# Designing a minibinder against the quinol monooxygenase YgiN

An exposed β-strand poses a double problem for a binder. Its backbone offers hydrogen bonds that demand precise alignment, while its side chains form an uneven, greasy surface that must be covered without crowding. This site on YgiN, a quinol monooxygenase from Geodermatophilus, presents such a strand with helices on either side.

Target sequence: MSLLVIHLCWTDAGPEELARLQRLLPPVRLLREGPCLHRRTWPSGSRVLGIEVWGDDDAARRHLDELPLDSVAAGLEAPTVVVLVFPEAYRSVLPIVVGTTGEDRDVLSPFAAASARR

Starting binder, 66 residues: MEKRLENGVIVRGRFAEFSKRRFYVHEFYQDNEVLFRLLAQASESEREKVEKAQIEQGRKLVKAHQ

Computed backbone of the complex, before any changes:
């Protein structure tokens, strides 16, 4: 069983797009069960960044296939995607990756470095 | 591609498709076991830039795991 950590970046996204996106893709706090175990989205400059954790490979693939449609519904273009795939034995790494302190800056997002360079 | 990192970690890179997207994929190995994989959307022209970034991110994850 693998865990998929999906990092997302939507460009040209403001507060209205973020609010619509969060209605379509609601936040999920680290669940023990379910296909989607975690989801956070937050603003970063003129972008919206996201992180998700999925415990079901097929469900994650279906979600990724549908993301462009969900993005258009929020008024956004399809996001750029980075995926990390861990064996289940590596579950202990998740708190470091998702930033369990509740602050978005604690998330190890590959997109944050590009934002910082602005 | 294949490269040896610190602490006996080996990384191998290849292009693959996942969920109708083209990814440059790096698999990180130690002791003949896969530690994790990193997948980043990338075109061929972005290969070297993404490779450098993914190897650096992989180093951070290996350190965090130990």
């Amino acid at each position: 069983m693998s865990l998929l950590v999906i990092h997302l970046c939507w460009t040209d996204a403001g507060p209205e797009e973020l609010a619509r996106l969060q209605r379509l893709l609601p936040p999920v706090r680290l669940l023990r069960e379910g296909p989607c175990l975690h989801r956070r989205t937050w603003p970063s400059g003129s972008r919206v960044l996201g992180i998700e954790v999925w415990g079901d490979d097929d469900a994650a693939r279906r979600h990724l296939d549908e993301l462009p449609l969900d993005s258009v519904a929020a008024g956004l273009e399809a996001p750029t995607v980075v995926v990390l795939v861990f064996p289940e034995a590596y579950r202990s790494v998740l708190p470091i990756v998702v930033g369990t302190t509740g602050e978005d800056r604690d998330v190890l997002s590959p997109f944050a470095a590009a934002s910082a360079r602005r | 591609m294949e490269k040896r990192l610190e602490n006996g970690v080996i990384v191998r890179g290849r292009f693959a498709e996942f969920s109708k997207r083209r990814f440059y994929v790096h698999e990180f190995y130690q002791d003949n076991e896969v530690l994790f994989r990193l997948l980043a959307q990338a075109s061929e022209s972005e290969r070297e830039k993404v490779e450098k970034a993914q190897i650096e991110q992989g180093r951070k994850l290996v350190k965090a795991h130990q």

Every structure and binding outcome here is computed, and none is measured.

At the start, the binder's fourth strand pairs with the target's strand, joining binder Arg37, Leu39 and Gln41 to target Val85, Val83 and Val81 through backbone hydrogen bonds. Binder Phe18 and Ser19 meet the target helix bearing Arg61 and Leu64, and the binder's own helix reaches target Leu84, Tyr90, Val93 and Ile96. Each design below adds binder substitutions to the working design, meaning the best one so far, and is compared with it.

## Leu61→Tyr

Leu61, in the binder's helix, rests against target Leu84. The binder with Tyr61 is predicted to be weaker than the starting design, which remains the working design.

The tyrosine keeps Leu84 and reaches target Val97, while binder Leu35 loses target Tyr90. Other contacts appear too, so the contacts alone do not explain the decline. A rigid ring with a polar tip may suit this greasy spot less well than leucine.

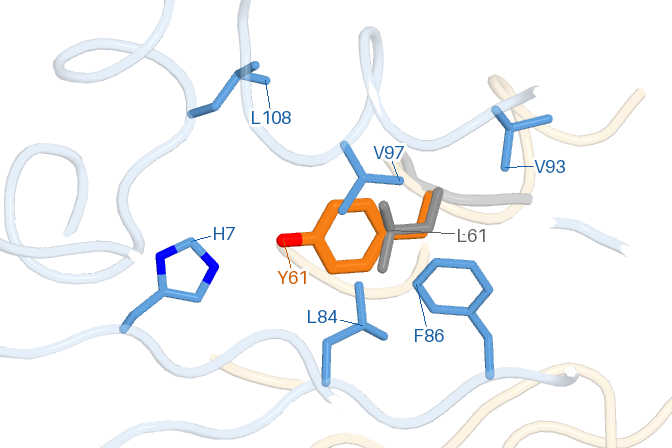
Leu61→Tyr near target Leu84, Phe86, Val93 and Val97, with the old side chain gray, the new one orange and target residues blue. Throughout, dashed lines are the polar contacts of just the one model drawn; the discussion ignores those that don't recur across predictions.

## Gln41→Glu, Glu56→Lys and His65→Phe

Binder Gln41 hydrogen-bonds to the backbone of target Val81. In the binder's helix, Glu56 has no lasting target contact and His65 lies against target Tyr90 and Val93. Here the substitutions raise predicted binding greatly, and all three enter the working design.

Glu41 keeps the strand pairing, and Lys56 stays clear of the target. Phe65 holds Tyr90 and Val93 and adds target Phe86, while binder Phe36 gains target Leu84. A nonpolar ring plausibly suits this hydrophobic cluster better than polar histidine, although this design cannot assign the credit to any one substitution.

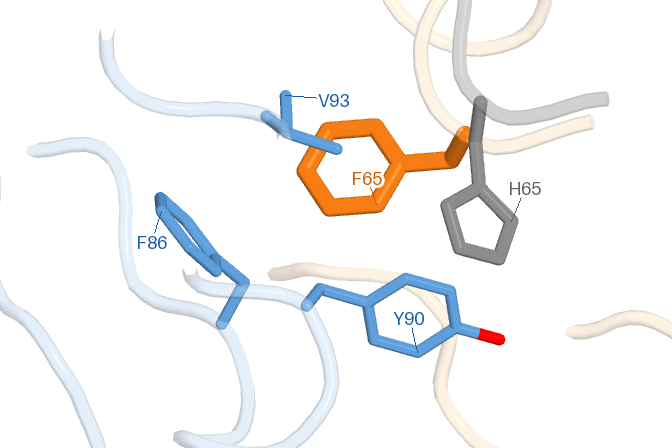
His65→Phe beside target Phe86, Tyr90 and Val93.

## Phe36→Tyr

Phe36, on the binder's pairing strand, packs against target Leu84. The predicted verdict on Tyr36 is a severely impaired binder, and phenylalanine stays.

The model no longer places the binder with confidence. The only addition is a hydroxyl, which suggests that this position lacks either the room or a hydrogen-bond partner for it.

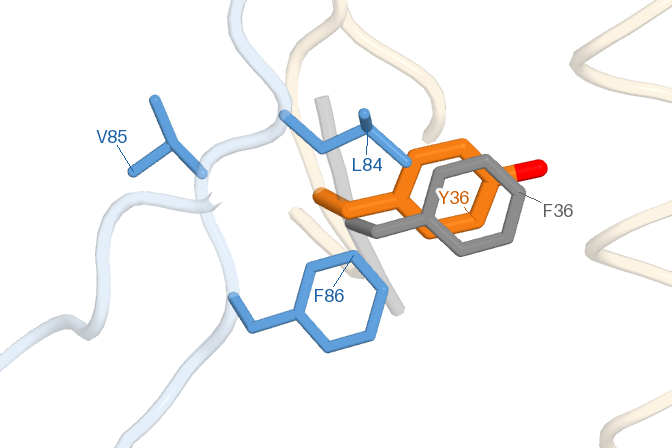
Phe36→Tyr beside target Leu84, Val85 and Phe86.

## Leu38→Gly

Leu38, on the same binder strand, also covers target Leu84. Glycine seems to diminish predicted affinity sharply and is not kept.

No reliable bound arrangement emerges. Removing the side chain probably leaves a hydrophobic gap, and glycine's flexibility may loosen the strand as well.

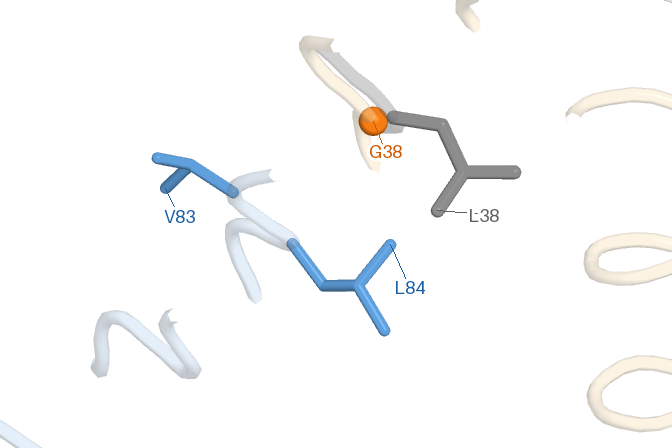
Leu38→Gly beside target Val83 and Leu84.

## Leu39→Trp

Binder Leu39 pairs its backbone with target Val83 and lays its side chain against that residue. For tryptophan, the computed call is far worse, so leucine remains.

The binder's position becomes uncertain. Tryptophan could make the same backbone bond, so the likelier difficulty is fitting its bulky indole between closely paired strands.

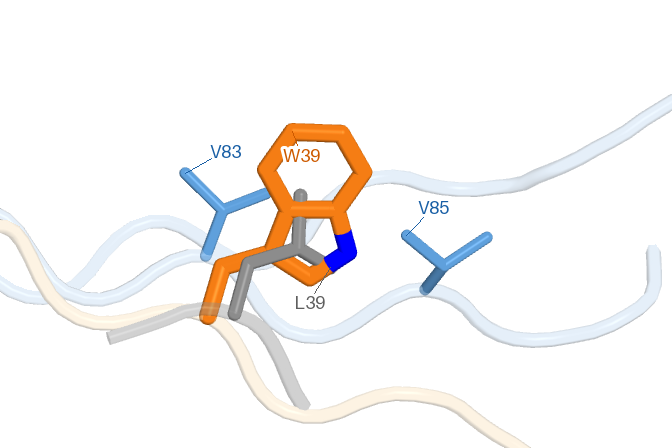
Leu39→Trp beside target Val83 and Val85.

## Arg37→Val

Binder Arg37 forms a backbone hydrogen bond with target Val85. The valine variant is predicted to be strongly affinity-lowering and is set aside.

It yields no trustworthy complex. Valine generally favors strands, so a backbone contact does not explain this result. Arginine's length or charge may matter to the binder's fold or orientation.

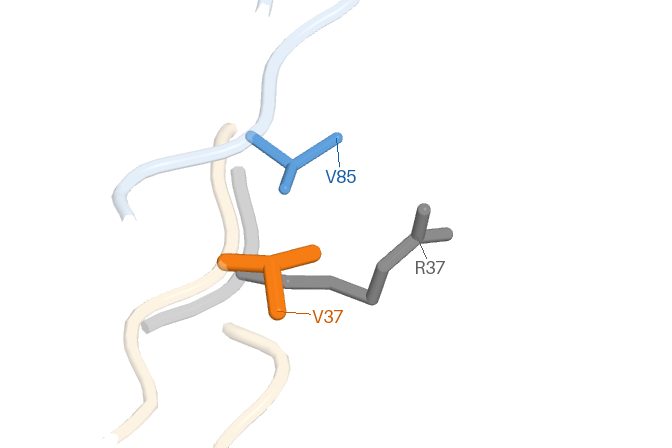
Arg37→Val near target Val85, with the variant overlaid on the earlier design's pose.

## Val34→Ala

Val34, early in the binder's pairing strand, only grazes target Pro87. The binder with Ala34 is predicted to be much weaker than the working design, which is unchanged.

The model cannot settle on a binding mode. So slight a contact hardly accounts for that, and valine may instead be supporting the binder's own sheet.

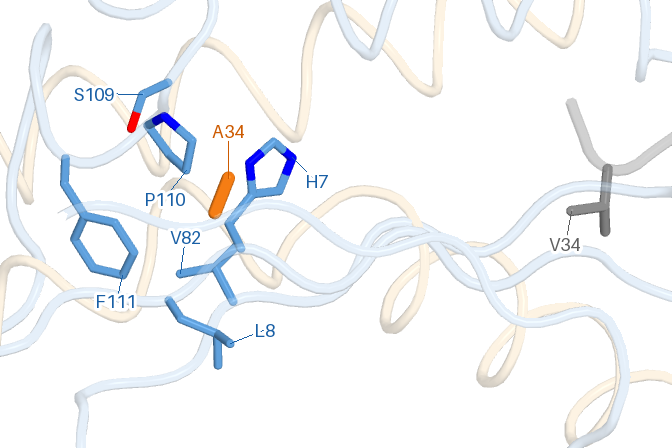
Val34→Ala overlaid on the earlier design's pose, with target His7, Leu8, Val82, Ser109, Pro110 and Phe111 drawn.

## Leu38→Val

This design returns to binder Leu38 and its contact with target Leu84. Here valine lowers predicted binding steeply, and leucine is retained.

Val38 still touches Leu84, but binder Phe36 loses that residue and binder Glu41 loses its backbone pairing with target Val81. Binder Leu61 picks up target Leu108. The shorter, branched side chain apparently lets the interface shift, so hydrophobicity alone seems insufficient here.

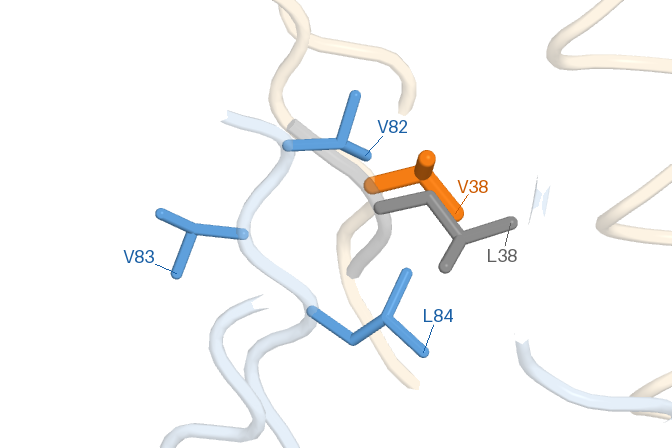
Leu38→Val beside target Val82, Val83 and Leu84.

## Phe36→Asn, Glu41→Ile and Phe65→Gly

Binder Phe36 covers target Leu84, Glu41 pairs with target Val81, and Phe65 sits among target Phe86, Tyr90 and Val93. The predicted verdict is a badly impaired binder, and none of the substitutions is adopted.

No dependable pose is found. Losing both aromatic rings probably strips away much of the hydrophobic packing, but the individual effects cannot be separated.

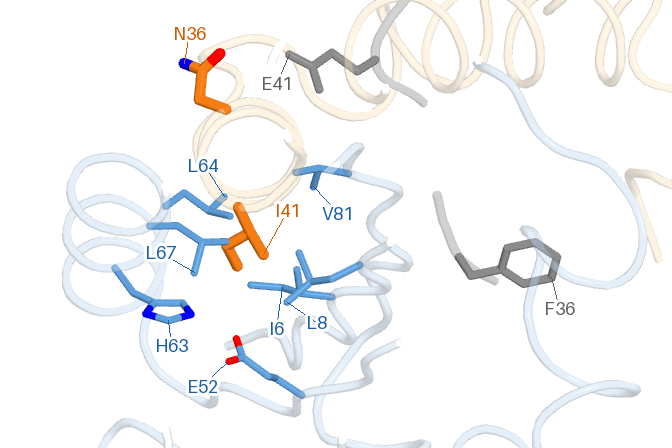
Glu41→Ile and Phe36→Asn overlaid on the earlier design's pose, with target residues including Leu64, Leu67 and Val81 drawn.

## Leu38→Tyr, Val50→Tyr and Phe65→Tyr

Binder Leu38 touches target Leu84, and Phe65 touches target Phe86, Tyr90 and Val93. Val50, in the binder's helix, makes no persistent target contact. Together the tyrosines seem to diminish predicted affinity greatly, and the working design stands.

The modelled placement is unreliable. Extra bulk and hydroxyls could disturb the interface, the binder's fold or both, and no single substitution can be blamed.

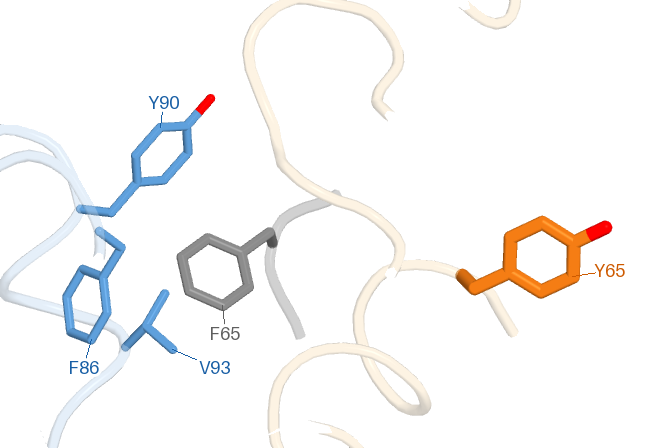
Phe65→Tyr near target Phe86, Tyr90 and Val93, with the variant overlaid on the earlier design's pose.

## Glu41→Thr, Ala53→Gln and Gln54→Leu

Binder Glu41 pairs with target Val81, while Ala53 and Gln54, in the binder's helix, do not consistently reach the target. The computed call is far worse, and all three substitutions are dropped.

Thr41 preserves the pairing and makes a further hydrogen bond to the Val81 backbone. Gln53 brushes target Pro110 and Ala114, and Leu54 brushes target Val82. These contacts do not explain the loss or reveal which substitution causes it.

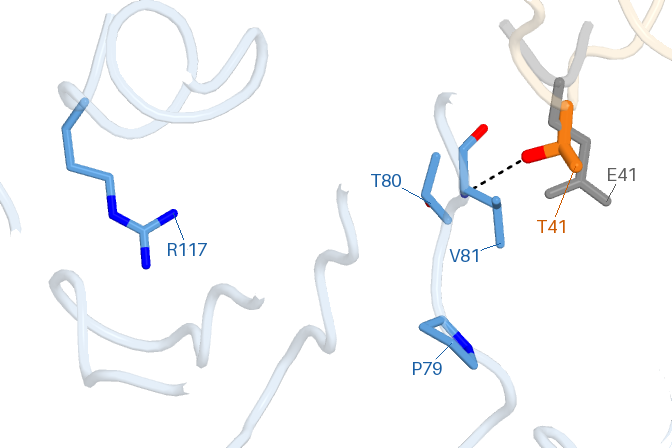
Glu41→Thr with target Pro79, Thr80, Val81 and Arg117.

## Phe65→Leu

Binder Phe65 spans target Phe86, Tyr90 and Val93. The leucine variant is predicted to be markedly affinity-lowering, so the ring stays.

Leu65 retains only Val93. With this position changed alone, the result suggests that a broad aromatic face is needed to engage the target's Phe86 and Tyr90 rings.

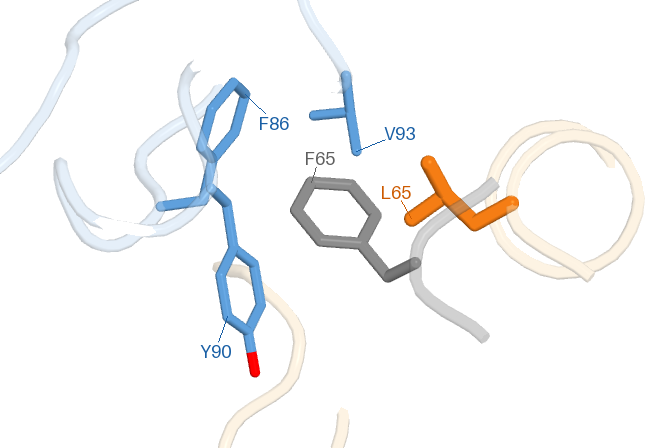
Phe65→Leu beside target Phe86, Tyr90 and Val93.

## Ser19→Gly

Ser19, in a binder loop, lies against target Arg61 and hydrogen-bonds to its backbone and to target Asp65. The binder with Gly19 is predicted to be stronger, and it becomes the working design.

Gly19 only skims those residues, but the backbone of binder Lys20 now hydrogen-bonds to Asp65. Binder Leu39 loses its side-chain packing on target Val83 while staying paired to it. Glycine permits backbone angles that serine disfavors, which may let the loop settle more comfortably against the target helix.

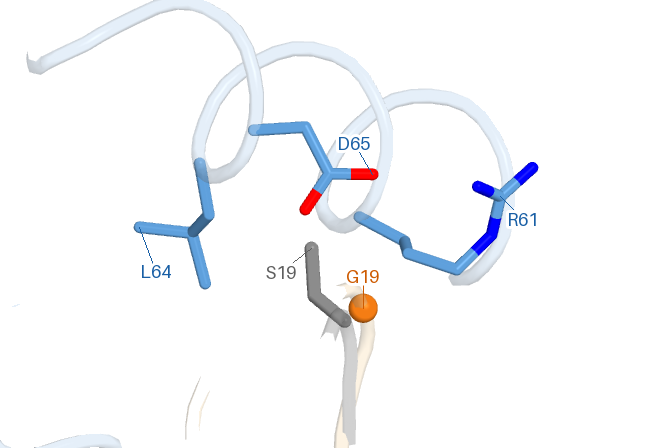
Ser19→Gly beside target Arg61, Leu64 and Asp65.

## Leu39→Tyr, Glu41→Gln and Gln57→Lys

Binder Leu39 and Glu41 pair with target Val83 and Val81. Gln57, in the binder's helix, hydrogen-bonds to the backbone of target Leu108 and rests on target Pro110. Here the substitutions lower predicted binding drastically, and none is carried forward.

The complex cannot be modelled with confidence. A large ring at binder position 39 recalls the tryptophan result, and lysine may disrupt the Leu108 bond, but neither explanation is isolated.

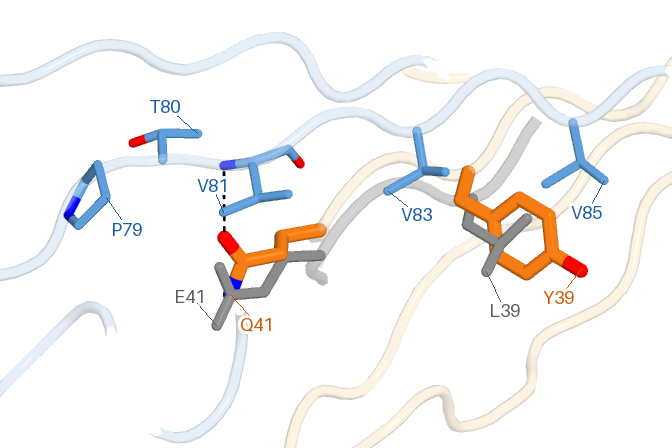
Leu39→Tyr and Glu41→Gln along target Pro79, Thr80, Val81, Val83 and Val85.

## Phe65→Tyr

Binder Phe65, still against target Phe86, Tyr90 and Val93, now changes to tyrosine on its own. The predicted verdict is a greatly impaired binder, so phenylalanine is kept.

Tyr65 holds Tyr90 and Val93 but misses Phe86, as histidine did. Its hydroxyl probably keeps the ring from seating fully. Taken with the leucine result, this points to a need for a ring that is also nonpolar.

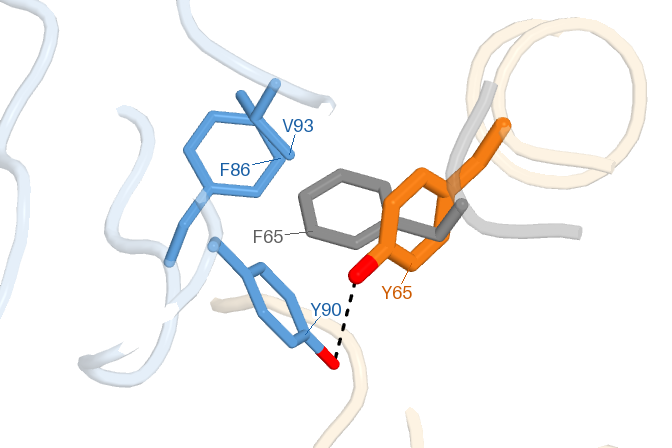
Phe65→Tyr beside target Phe86, Tyr90 and Val93.

## Leu38→Trp

Binder Leu38, still covering target Leu84, becomes tryptophan. This seems to diminish predicted affinity substantially, and the working design keeps leucine.

Trp38 spreads across target Val82, Leu84 and Pro110, and binder Phe23 and Leu39 gain target Val83. However, binder Gln57 loses its hydrogen bond to target Leu108. Wider contact need not mean better fit: with smaller and larger residues both faring poorly, this space appears matched to leucine.

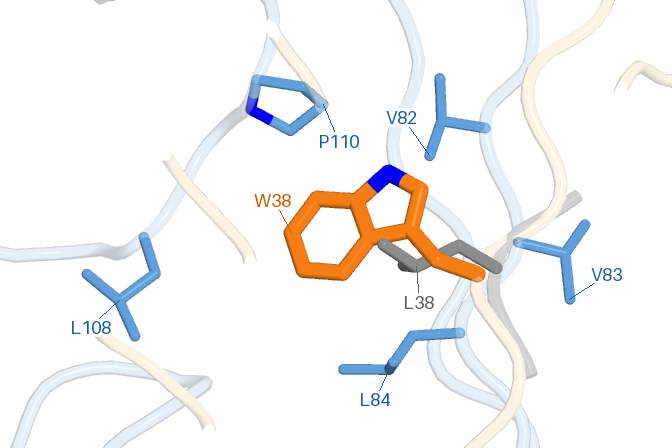
Leu38→Trp among target Val82, Val83, Leu84, Leu108 and Pro110.

## Leu35→Phe

Leu35, on the binder's pairing strand, makes only glancing contact with target Phe86, Pro87 and Tyr90. For phenylalanine, the computed call is worse, and leucine stays.

Phe35 packs against Tyr90, so the visible contacts offer no clear reason for the decline.

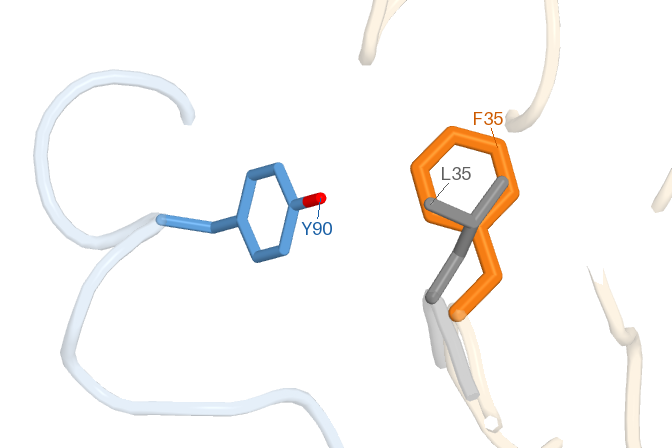
Leu35→Phe beside target Tyr90.

## The final design and what this target wants

The best design overall carries Ser19→Gly, Gln41→Glu, Glu56→Lys and His65→Phe. It is predicted to bind far better than the start, with a confidently modelled interface.

Final sequence: MEKRLENGVIVRGRFAEFGKRRFYVHEFYQDNEVLFRLLAEASESEREKVEKAQIKQGRKLVKAFQ

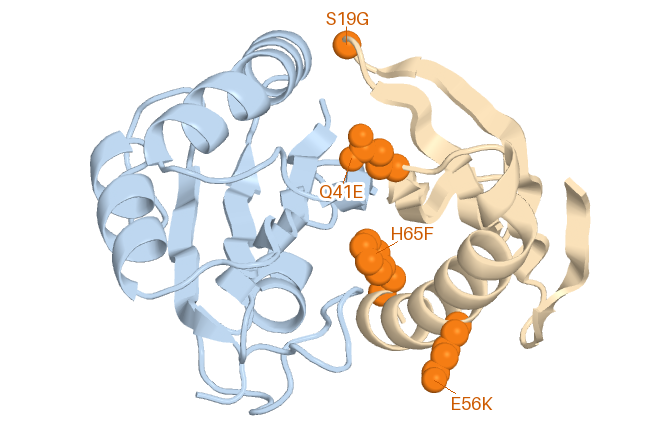
The final complex, with the target pale blue, the binder pale orange and side chains that differ from the start shown as orange spheres.

The predictions favor a binder strand whose positions 37, 39 and 41 pair with target Val85, Val83 and Val81. They favor keeping arginine at 37, leucine at 39 and valine at nearby 34. Glutamate serves at 41, though its own contribution, like that of Lys56, is never isolated.

Beside that strand, the predictions favor closely fitted nonpolar side chains: binder Phe36, Leu38 and Leu61 around target Leu84, and binder Phe65 against target Phe86, Tyr90 and Val93. At the edges, the favored design sets binder Phe18 against target Arg61 and Leu64, uses a flexible Gly19 with the Lys20 backbone bonded to target Asp65, and reaches the target Leu108 backbone with binder Gln57.

The changes to avoid, by these predictions, are tyrosine at binder positions 36, 61 or 65, loss of the ring at 65, a smaller or larger residue at 38, and bulky rings at 35 or 39.